# A helical minibinder on a glutaredoxin-like protein

The surface covered by the binder was a patchwork of charged and aromatic side chains, contributed by helices, strands and loops of a eumetazoan glutaredoxin-like protein. The binder was a helical miniprotein of 74 residues. All structures and binding outcomes described here came from computational prediction, and none was measured.

Target sequence: MLLSQKPRLFRQFCSRKFRPVLTLFTKDQCPLCDEAKEALEPYKHRFELQEVDITAPENKVWFERYKYDIPVFHLNGQFLMMHRVNATLLEKHLNRSQ

Starting binder sequence: GKSIEEMSLDELMEEIGRTKEKIWDLLEAKGSEKARKIVEKALRKLRGYLMNSPEGARERLRILREIKKLVEAQ

The predicted pose of the binder on its target:
């Protein structure tokens, strides 16, 4: 099938859509994190959401860093915002990522 | 740049986050155990300030900038 057989490099180049990765640092039972996910809903098509549970044993560095600040957001590995979604800031950086 | 007094709440929250990230980066690069404990204690106290209040956010940013200077001096 021609659609499924496109060269990997060509497919990557033509789609251009490695959507930016938005990382949400969160935990179970986090009402502010739940609110943040609702606020992200209008933008879900513009990024890939990656959730990091800071209470997981492998994430002790993130727990120490962010335990007082969750939800915390990184865009493509860079700190973006914390505590709540700032829609104006998010839109600005998503537009830049195109 | 803008002074703290001229920043909107959104700008203050962004600058607070950036300043905290810089503090953490400095601690990872060169922070002593004593410096880490000082910063941890200070950050714990700051969580009591209301982030959605412009004046609370200004005070947090002022404190964070002083903490950054202390860590830079380590």
């Amino acid at each position: 099938m021609l659609l499924s057989q496109k060269p990997r490099l060509f497919r990557q180049f033509c789609s251009r859509k490695f959507r930016p990765v938005l990382t949400l640092f969160t935990k179970d039972q986090c009402p502010l994190c739940d609110e943040a996910k609702e606020a992200l809903e209008p933008y879900k098509h513009r990024f890939e959401l990656q959730e990091v549970d800071i209470t997981a044993p492998e994430n002790k560095v993130w727990f120490e860093r962010y335990k007082y600040d969750i939800p915390v957001f990184h865009l493509n590995g860079q700190f973006l915002m914390m505590h709540r979604v700032n829609a104006t800031l998010l839109e600005k950086h998503l537009n830049r990522s195109q | 740049g803008k002074s703290i007094e001229e920043m909107s709440l959104d700008e203050l929250m962004e600058e607070i986050g950036r300043t905290k990230e810089k503090i953490w980066d400095l601690l990872e690069a060169k922070g002593s155990e004593k410096a880490r404990k000082i910063v941890e204690k200070a950050l714990r106290k700051l969580r009591g300030y209301l982030m959605n209040s412009p004046e609370g956010a200004r005070e947090r940013l002022r404190i964070l900038r002083e903490i950054k200077k202390l860590v830079e001096a380590q």

In the starting model, the binder's first helix ran across the site. Its Asp10 formed a salt bridge with target Arg84, against which Met13 also rested. Glu14 lay against target Leu89, Ile16 and Lys20 met target Met82, and Lys20 paired with target Asp69. Further along, binder Glu21, Trp24, Asp25 and Glu28 gathered around target Arg65, with Glu21 also reaching Tyr66 and Phe79 and Trp24 reaching Glu64.

On the second helix, binder Glu40 paired with target Lys67 and joined Arg44 and Arg47 around target Tyr68. Met51, in the following loop, leaned on target His83. Each variant was made from, and compared with, the best design so far, called the parent sequence. All mutations were in the binder.

## Glu21Ser/Asp25Glu

Against the parent sequence, Glu21Ser/Asp25Glu was predicted to bind far more weakly. Both original residues, on the first helix, had formed salt bridges with target Arg65. Glu21 had also hydrogen-bonded to target Tyr66 and lain against that ring and Phe79. The variant could not be placed reliably on the target. Serine lacks glutamate's charge and reach, a plausible cause, although the longer acid at position 25 may have contributed.

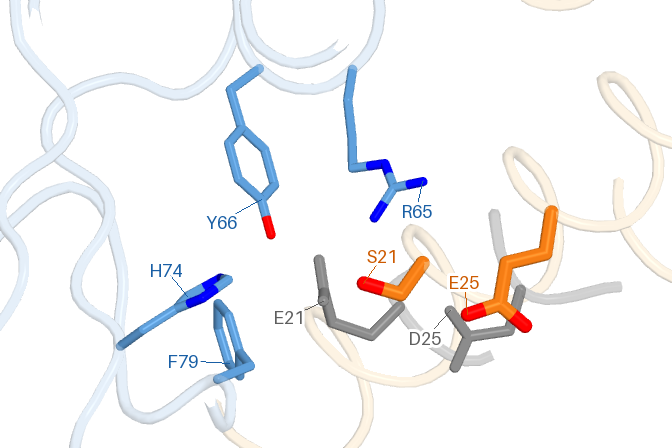
Glu21Ser/Asp25Glu beside target Arg65, Tyr66, His74 and Phe79, with old side chains in gray, new ones in orange and target residues in blue. The close-ups each come from a single predicted structure, whose polar contacts are dashed; a bond that most other predictions lack is treated as absent in the text.

## Glu21Tyr

Glu21Tyr pushed predicted binding sharply downward, and no dependable binding arrangement emerged. Tyrosine might seem a natural neighbor for target Tyr66 and Phe79, but it is bulky and offers no negative charge to Arg65. Because this mutation was made alone, it showed that a change at position 21 was enough to undo the modeled complex.

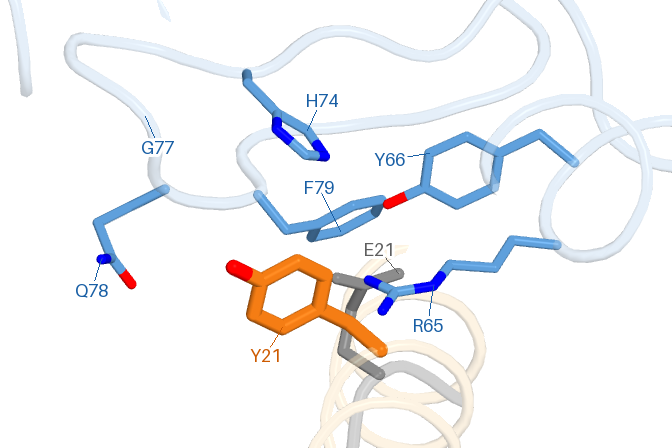
Glu21Tyr with target Arg65, Tyr66, His74, Gly77, Gln78 and Phe79.

## Glu21Arg/Asp25Arg

The computed verdict on Glu21Arg/Asp25Arg was greatly reduced binding. Two acidic partners of target Arg65 had become positively charged, and the binder's position was left uncertain. Repulsion among the arginines, where there had been salt bridges, was the likely explanation. The parent sequence was retained.

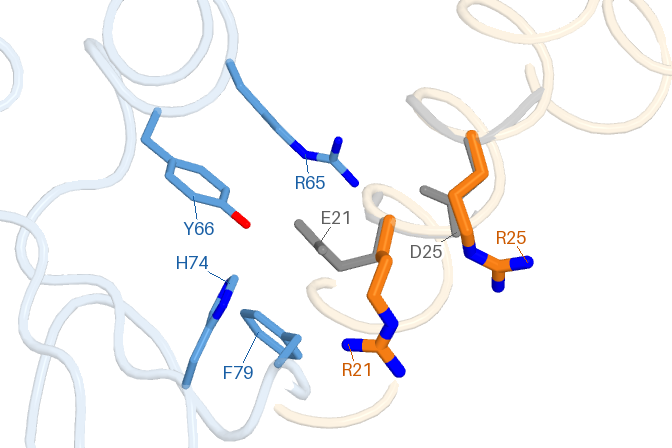
Glu21Arg/Asp25Arg laid onto the parent's pose, near target Arg65, Tyr66, His74 and Phe79.

## Leu43Phe

With Leu43Phe, predicted binding improved greatly. Leu43, on the second helix, had made no persistent contact with the target, whereas phenylalanine just reached target Tyr68. The larger ring may have filled space beside the tyrosine or steadied the binder's own helices, though so light a contact did not fully explain the gain. This variant became the parent sequence.

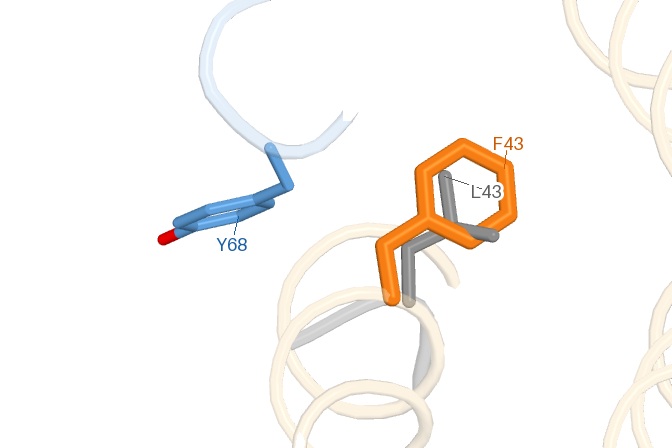
Leu43Phe beside target Tyr68.

## Leu9Phe/Glu21Ile

When Leu9Phe/Glu21Ile was modeled, the complex was strongly destabilized. On the first helix, Leu9 had grazed target Arg84, and Phe9 found no lasting partner. Binder Met13 also lost its contact with Arg84. Ile21 still lay against target Tyr66 and Phe79, but the salt bridge to Arg65 and the hydrogen bond to Tyr66 were gone. This suggested that nonpolar contact could not replace the carboxylate, although the two mutations were not separated.

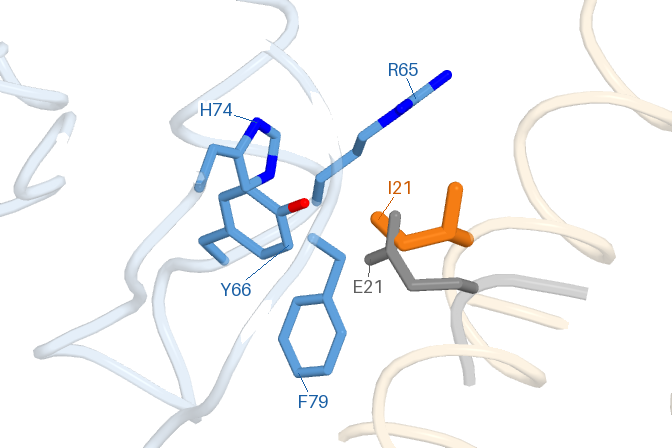
Glu21Ile among target Arg65, Tyr66, His74 and Phe79.

## Glu28Asp/Arg44Tyr

Relative to the parent sequence, Glu28Asp/Arg44Tyr was far weaker in prediction. In this parent, Glu28 on the first helix only brushed target Arg65, and Asp28 formed a salt bridge with it. On the second helix, Arg44 had hydrogen-bonded to target Tyr68, while Tyr44 merely rested against it. The contact between binder Met13 and target Arg84 disappeared as well. The new salt bridge apparently did not offset these losses.

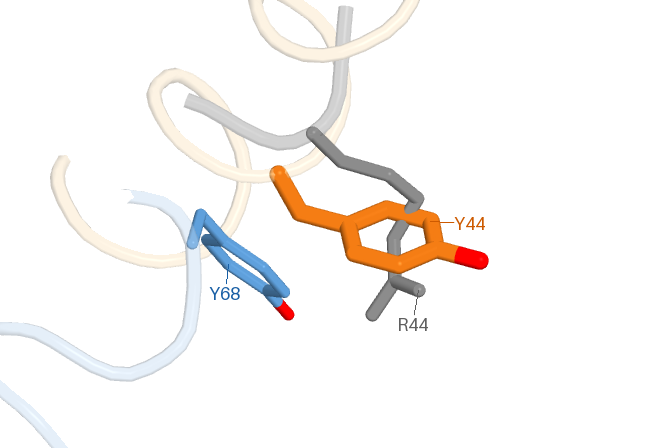
Arg44Tyr next to target Tyr68.

## Arg18Ile/Arg47Glu

Arg18Ile/Arg47Glu drove expected binding steeply down, leaving no trustworthy model of the complex. Arg18, on the first helix, had only skimmed target Phe79, while Arg47, on the second, had lain against target Tyr68. Arginine's long chain and flat, cationic tip suit an aromatic face, and glutamate imitates them poorly. That made position 47 the likelier cause, but it was not tested alone.

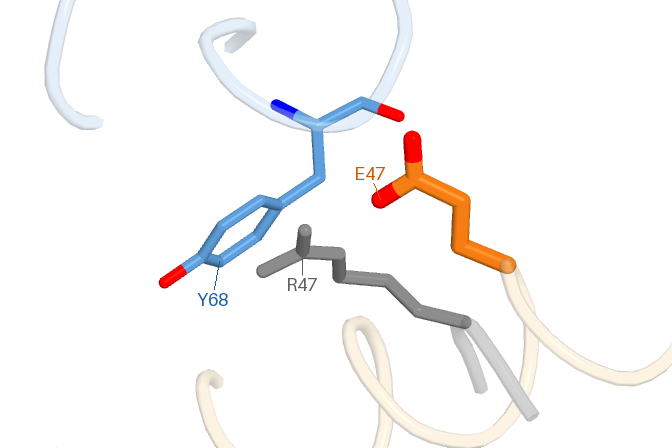
Arg47Glu laid onto the parent's pose, beside target Tyr68.

## Glu40Pro/Met51Arg

For Glu40Pro/Met51Arg, the predicted verdict was reduced binding. Pro40 gave up the salt bridge to target Lys67, and proline may also have distorted the second helix. Arg51, in the loop, failed to keep methionine's contact with target His83. The binder shifted, bringing its Ile16 against target Met82 and its Arg60 into a salt bridge with target Asp69, while Asp10 and Met13 let go of target Arg84. The variant was not kept.

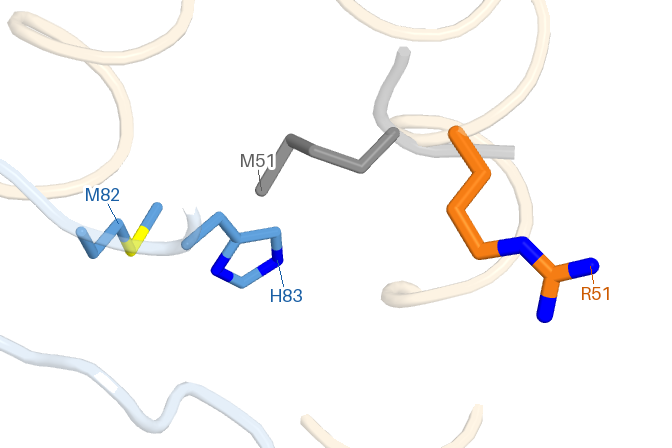
Met51Arg near target Met82 and His83.

## Glu40Asp/Glu59Lys

Binding was predicted to improve with Glu40Asp/Glu59Lys. Asp40 preserved the salt bridge to target Lys67 with a shorter side chain, which may have held the charge in place with less flexibility. Position 59, on the third helix, had no sustained target contact before or after its charge was reversed. The contacts did not reveal which mutation helped, and both entered the parent sequence.

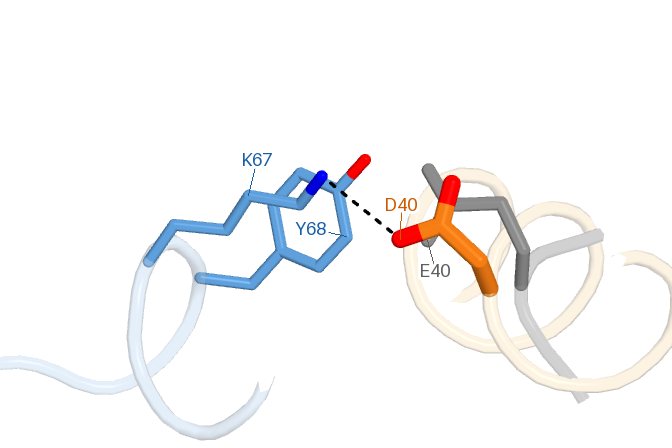
Glu40Asp with target Lys67 and Tyr68.

## Glu21His/Arg44Gln

Modeling Glu21His/Arg44Gln gave a strongly destabilized complex, with no credible placement of the binder. Histidine can form hydrogen bonds but, being mostly neutral, could not be expected to replace Glu21's salt bridge to target Arg65. Glutamine at position 44 also shortened and neutralized a side chain that had lain against target Tyr68. Either mutation could have contributed.

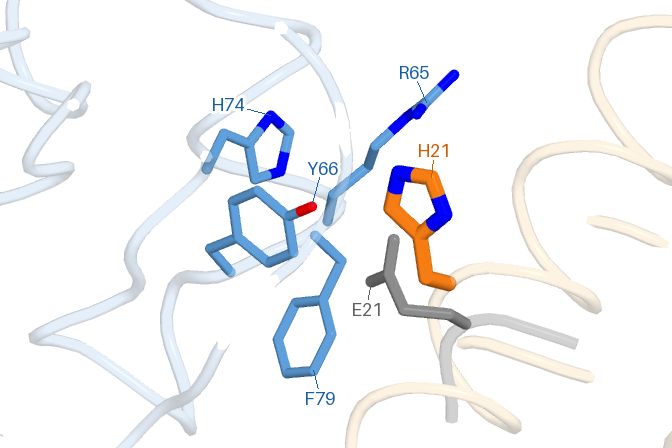
Glu21His with target Arg65, Tyr66, His74 and Phe79.

## Glu21Tyr in the Asp40/Phe43/Lys59 background

Set against the updated parent sequence, Glu21Tyr was computed to be far weaker. As before, the binder found no convincing position. The mutations adopted since the earlier attempt did not make up for replacing the glutamate that linked target Arg65, Tyr66 and Phe79.

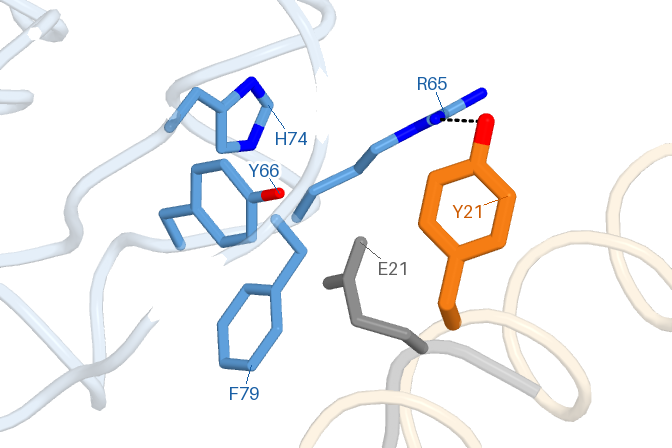
Glu21Tyr beside target Arg65, Tyr66, His74 and Phe79.

## Asp10Arg/Arg18Gln

Asp10Arg/Arg18Gln sent predicted binding far lower. Asp10, near the start of the first helix, had paired with target Arg84. Arg10 instead lay against target Asn86 and hydrogen-bonded to Thr88, and binder Met13 lost Arg84 too. Gln18 made fuller contact with target Phe79 than arginine had. The charge reversal facing Arg84 probably outweighed these new contacts.

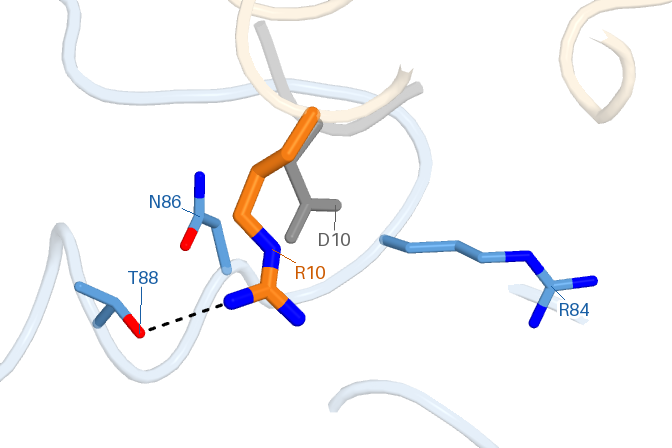
Asp10Arg with target Arg84, Asn86 and Thr88.

## Glu21His

The modeled verdict on Glu21His alone was much reduced binding, with no reliable arrangement of the two proteins. The accompanying Arg44Gln had therefore not been needed for the earlier loss. A polar ring, smaller than tyrosine's, still seemed unable to stand in for the carboxylate between target Arg65 and Tyr66.

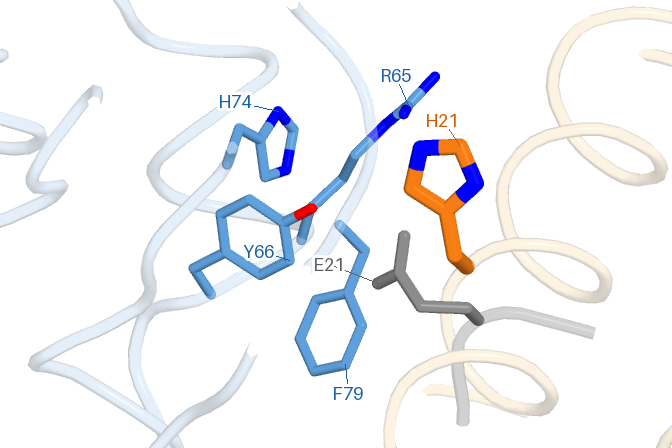
Glu21His near target Arg65, Tyr66, His74 and Phe79.

## Arg18Glu/Met51Leu

With Arg18Glu/Met51Leu, computed binding improved. Glu18 skimmed target Phe79 much as arginine had, and Leu51 kept the loop's contact with target His83, although binder Met13 lost a contact with that histidine. Leucine is nonpolar like methionine but less flexible, and an acid at position 18 may have suited a site bearing several basic residues. Neither idea was tested separately, and no new contact explained the gain. Both mutations were carried forward.

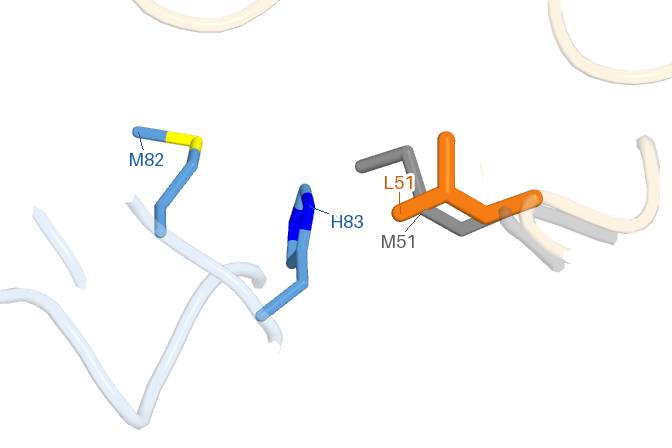
Met51Leu beside target Met82 and His83.

## Glu18Phe/Asp40Trp

When Glu18Phe/Asp40Trp was modeled, the complex lost much of its stability and had no well-defined geometry. Glu18 had only grazed target Phe79. Asp40, although close to the like charge of target Glu64, had paired with Lys67 and both touched and hydrogen-bonded to Tyr68. Tryptophan removed that carboxylate and added considerable bulk, which probably mattered more, though Phe18 could not be excluded as a cause.

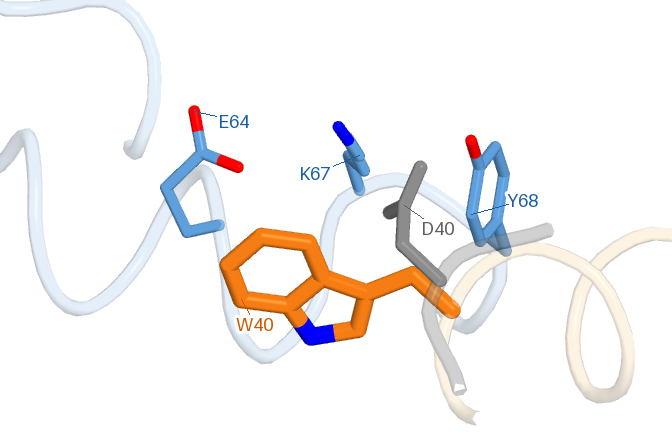
Asp40Trp laid onto the parent's pose, with target Glu64, Lys67 and Tyr68.

## Trp24Lys/Arg47Trp

Compared with the parent sequence, Trp24Lys/Arg47Trp was predicted to be far weaker. Trp24, on the first helix, had covered target Glu64 and Arg65 and hydrogen-bonded to the Arg65 backbone. Lys24 held no stable contact, perhaps because it exchanged a broad ring for a flexible chain charged like Arg65. Trp47 left target Tyr68 for Lys67, touching it and hydrogen-bonding to its backbone. As the binder shifted, its Met13 reached target His83, but Leu51 lost that residue and Lys20 no longer rested against target Asp69.

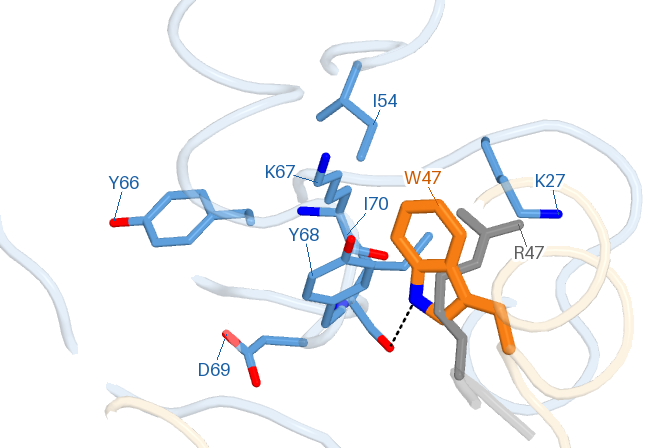
Arg47Trp, with the old binder laid onto the new pose, among target Lys27, Ile54, Tyr66, Lys67, Tyr68, Asp69 and Ile70.

## Leu27Val

Leu27Val moved predicted binding upward. Neither side chain at this first-helix position made lasting contact with the target. Elsewhere, binder Lys20 settled against target Met82 and Trp24 lost its contact with target Glu64. The smaller residue may have let the helices adjust, but any such effect was indirect. Val27 joined the parent sequence.

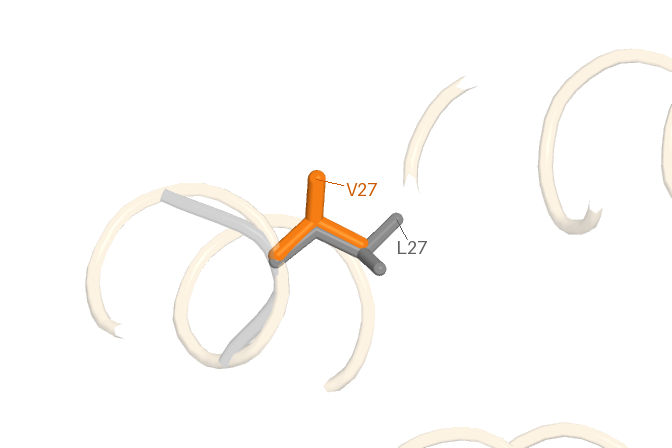
Leu27Val, with no target residue close enough to be drawn.

## Lys22Ala/Leu70Glu

The prediction for Lys22Ala/Leu70Glu was greatly reduced binding. Position 22 on the first helix and position 70 on the third lacked persistent target contacts before and after, so the interface offered no explanation. Replacing a leucine with a charged residue may have disturbed the binder's own hydrophobic packing.

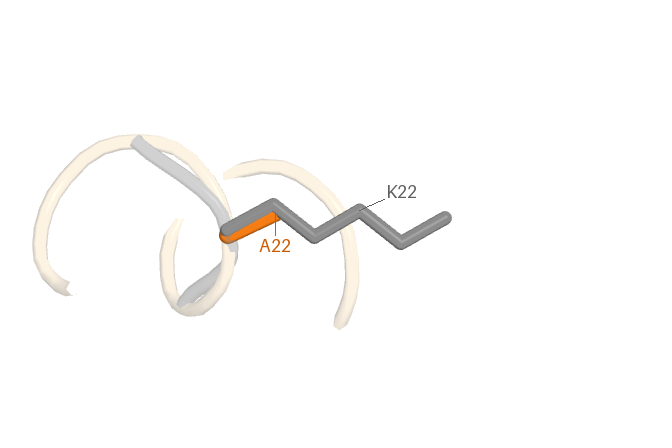
Lys22Ala, with no target residue near enough to be shown.

## Asp10Trp

With Asp10Trp, predicted binding weakened greatly. Tryptophan lay against target Asn86 in place of the salt bridge to Arg84, and binder Met13 again lost Arg84. Binder Glu18 gained contact with target Phe79, Leu50 reached target His83, and Glu21 gained a backbone hydrogen bond with target Arg65, but these did not compensate. Together with the Arg10 variant, this single mutation pointed to a preference for a small acid at position 10.

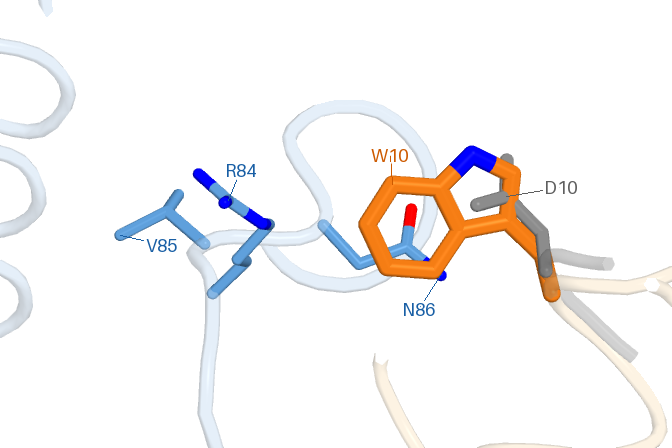
Asp10Trp with target Arg84, Val85 and Asn86.

## The resulting design

The best design was the parent sequence established by Leu27Val, carrying Arg18Glu/Leu27Val/Glu40Asp/Leu43Phe/Met51Leu/Glu59Lys. It was predicted to bind far better than the starting design, and its interface was modeled with confidence. In that model, binder Phe43 rested against target Tyr68, and binder Arg36 formed a salt bridge with target Glu64.

Final binder sequence: GKSIEEMSLDELMEEIGETKEKIWDLVEAKGSEKARKIVDKAFRKLRGYLLNSPEGARKRLRILREIKKLVEAQ

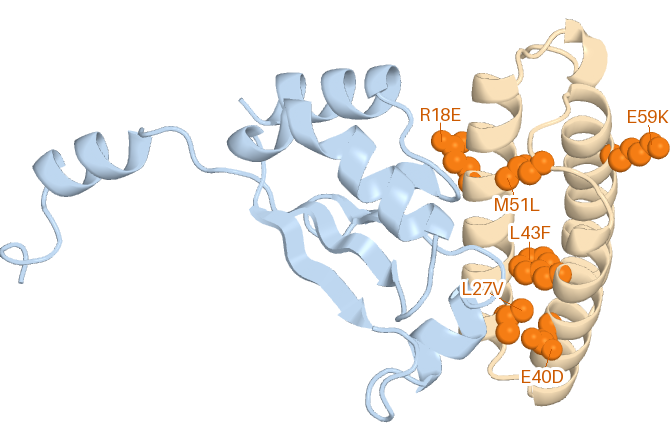
The final complex, with the target in pale blue, the binder in pale orange and side chains that differ from the start as orange spheres.

## What the target favored in a binder

The predictions favored acidic side chains opposite the target's basic ones. Binder Glu21 was the clearest case, pairing with target Arg65 alongside Asp25 while also engaging Tyr66 and Phe79. Every variant that replaced it fared far worse. Binder Asp10 facing target Arg84 and an acid at position 40 facing target Lys67 followed the same pattern, while binder Lys20 supplied the complementary charge for target Asp69.

Between these charges, the models favored broad or nonpolar side chains: binder Trp24 against target Arg65, Met13 against Arg84, and leucine or methionine at position 51 against His83. Target Tyr68 was best served by binder Phe43 together with Arg44 and Arg47, although the arginines were only ever changed alongside other residues.

The predictions argued against neutralizing or reversing the key acids or replacing them with bulky rings, even when new contacts appeared. Variants that put proline in the second helix, placed a charge at Leu70 or separated Met13 from target Arg84 also fared worse. Apart from Phe43, the favored changes at the interface were modest ones that left its salt bridges in place.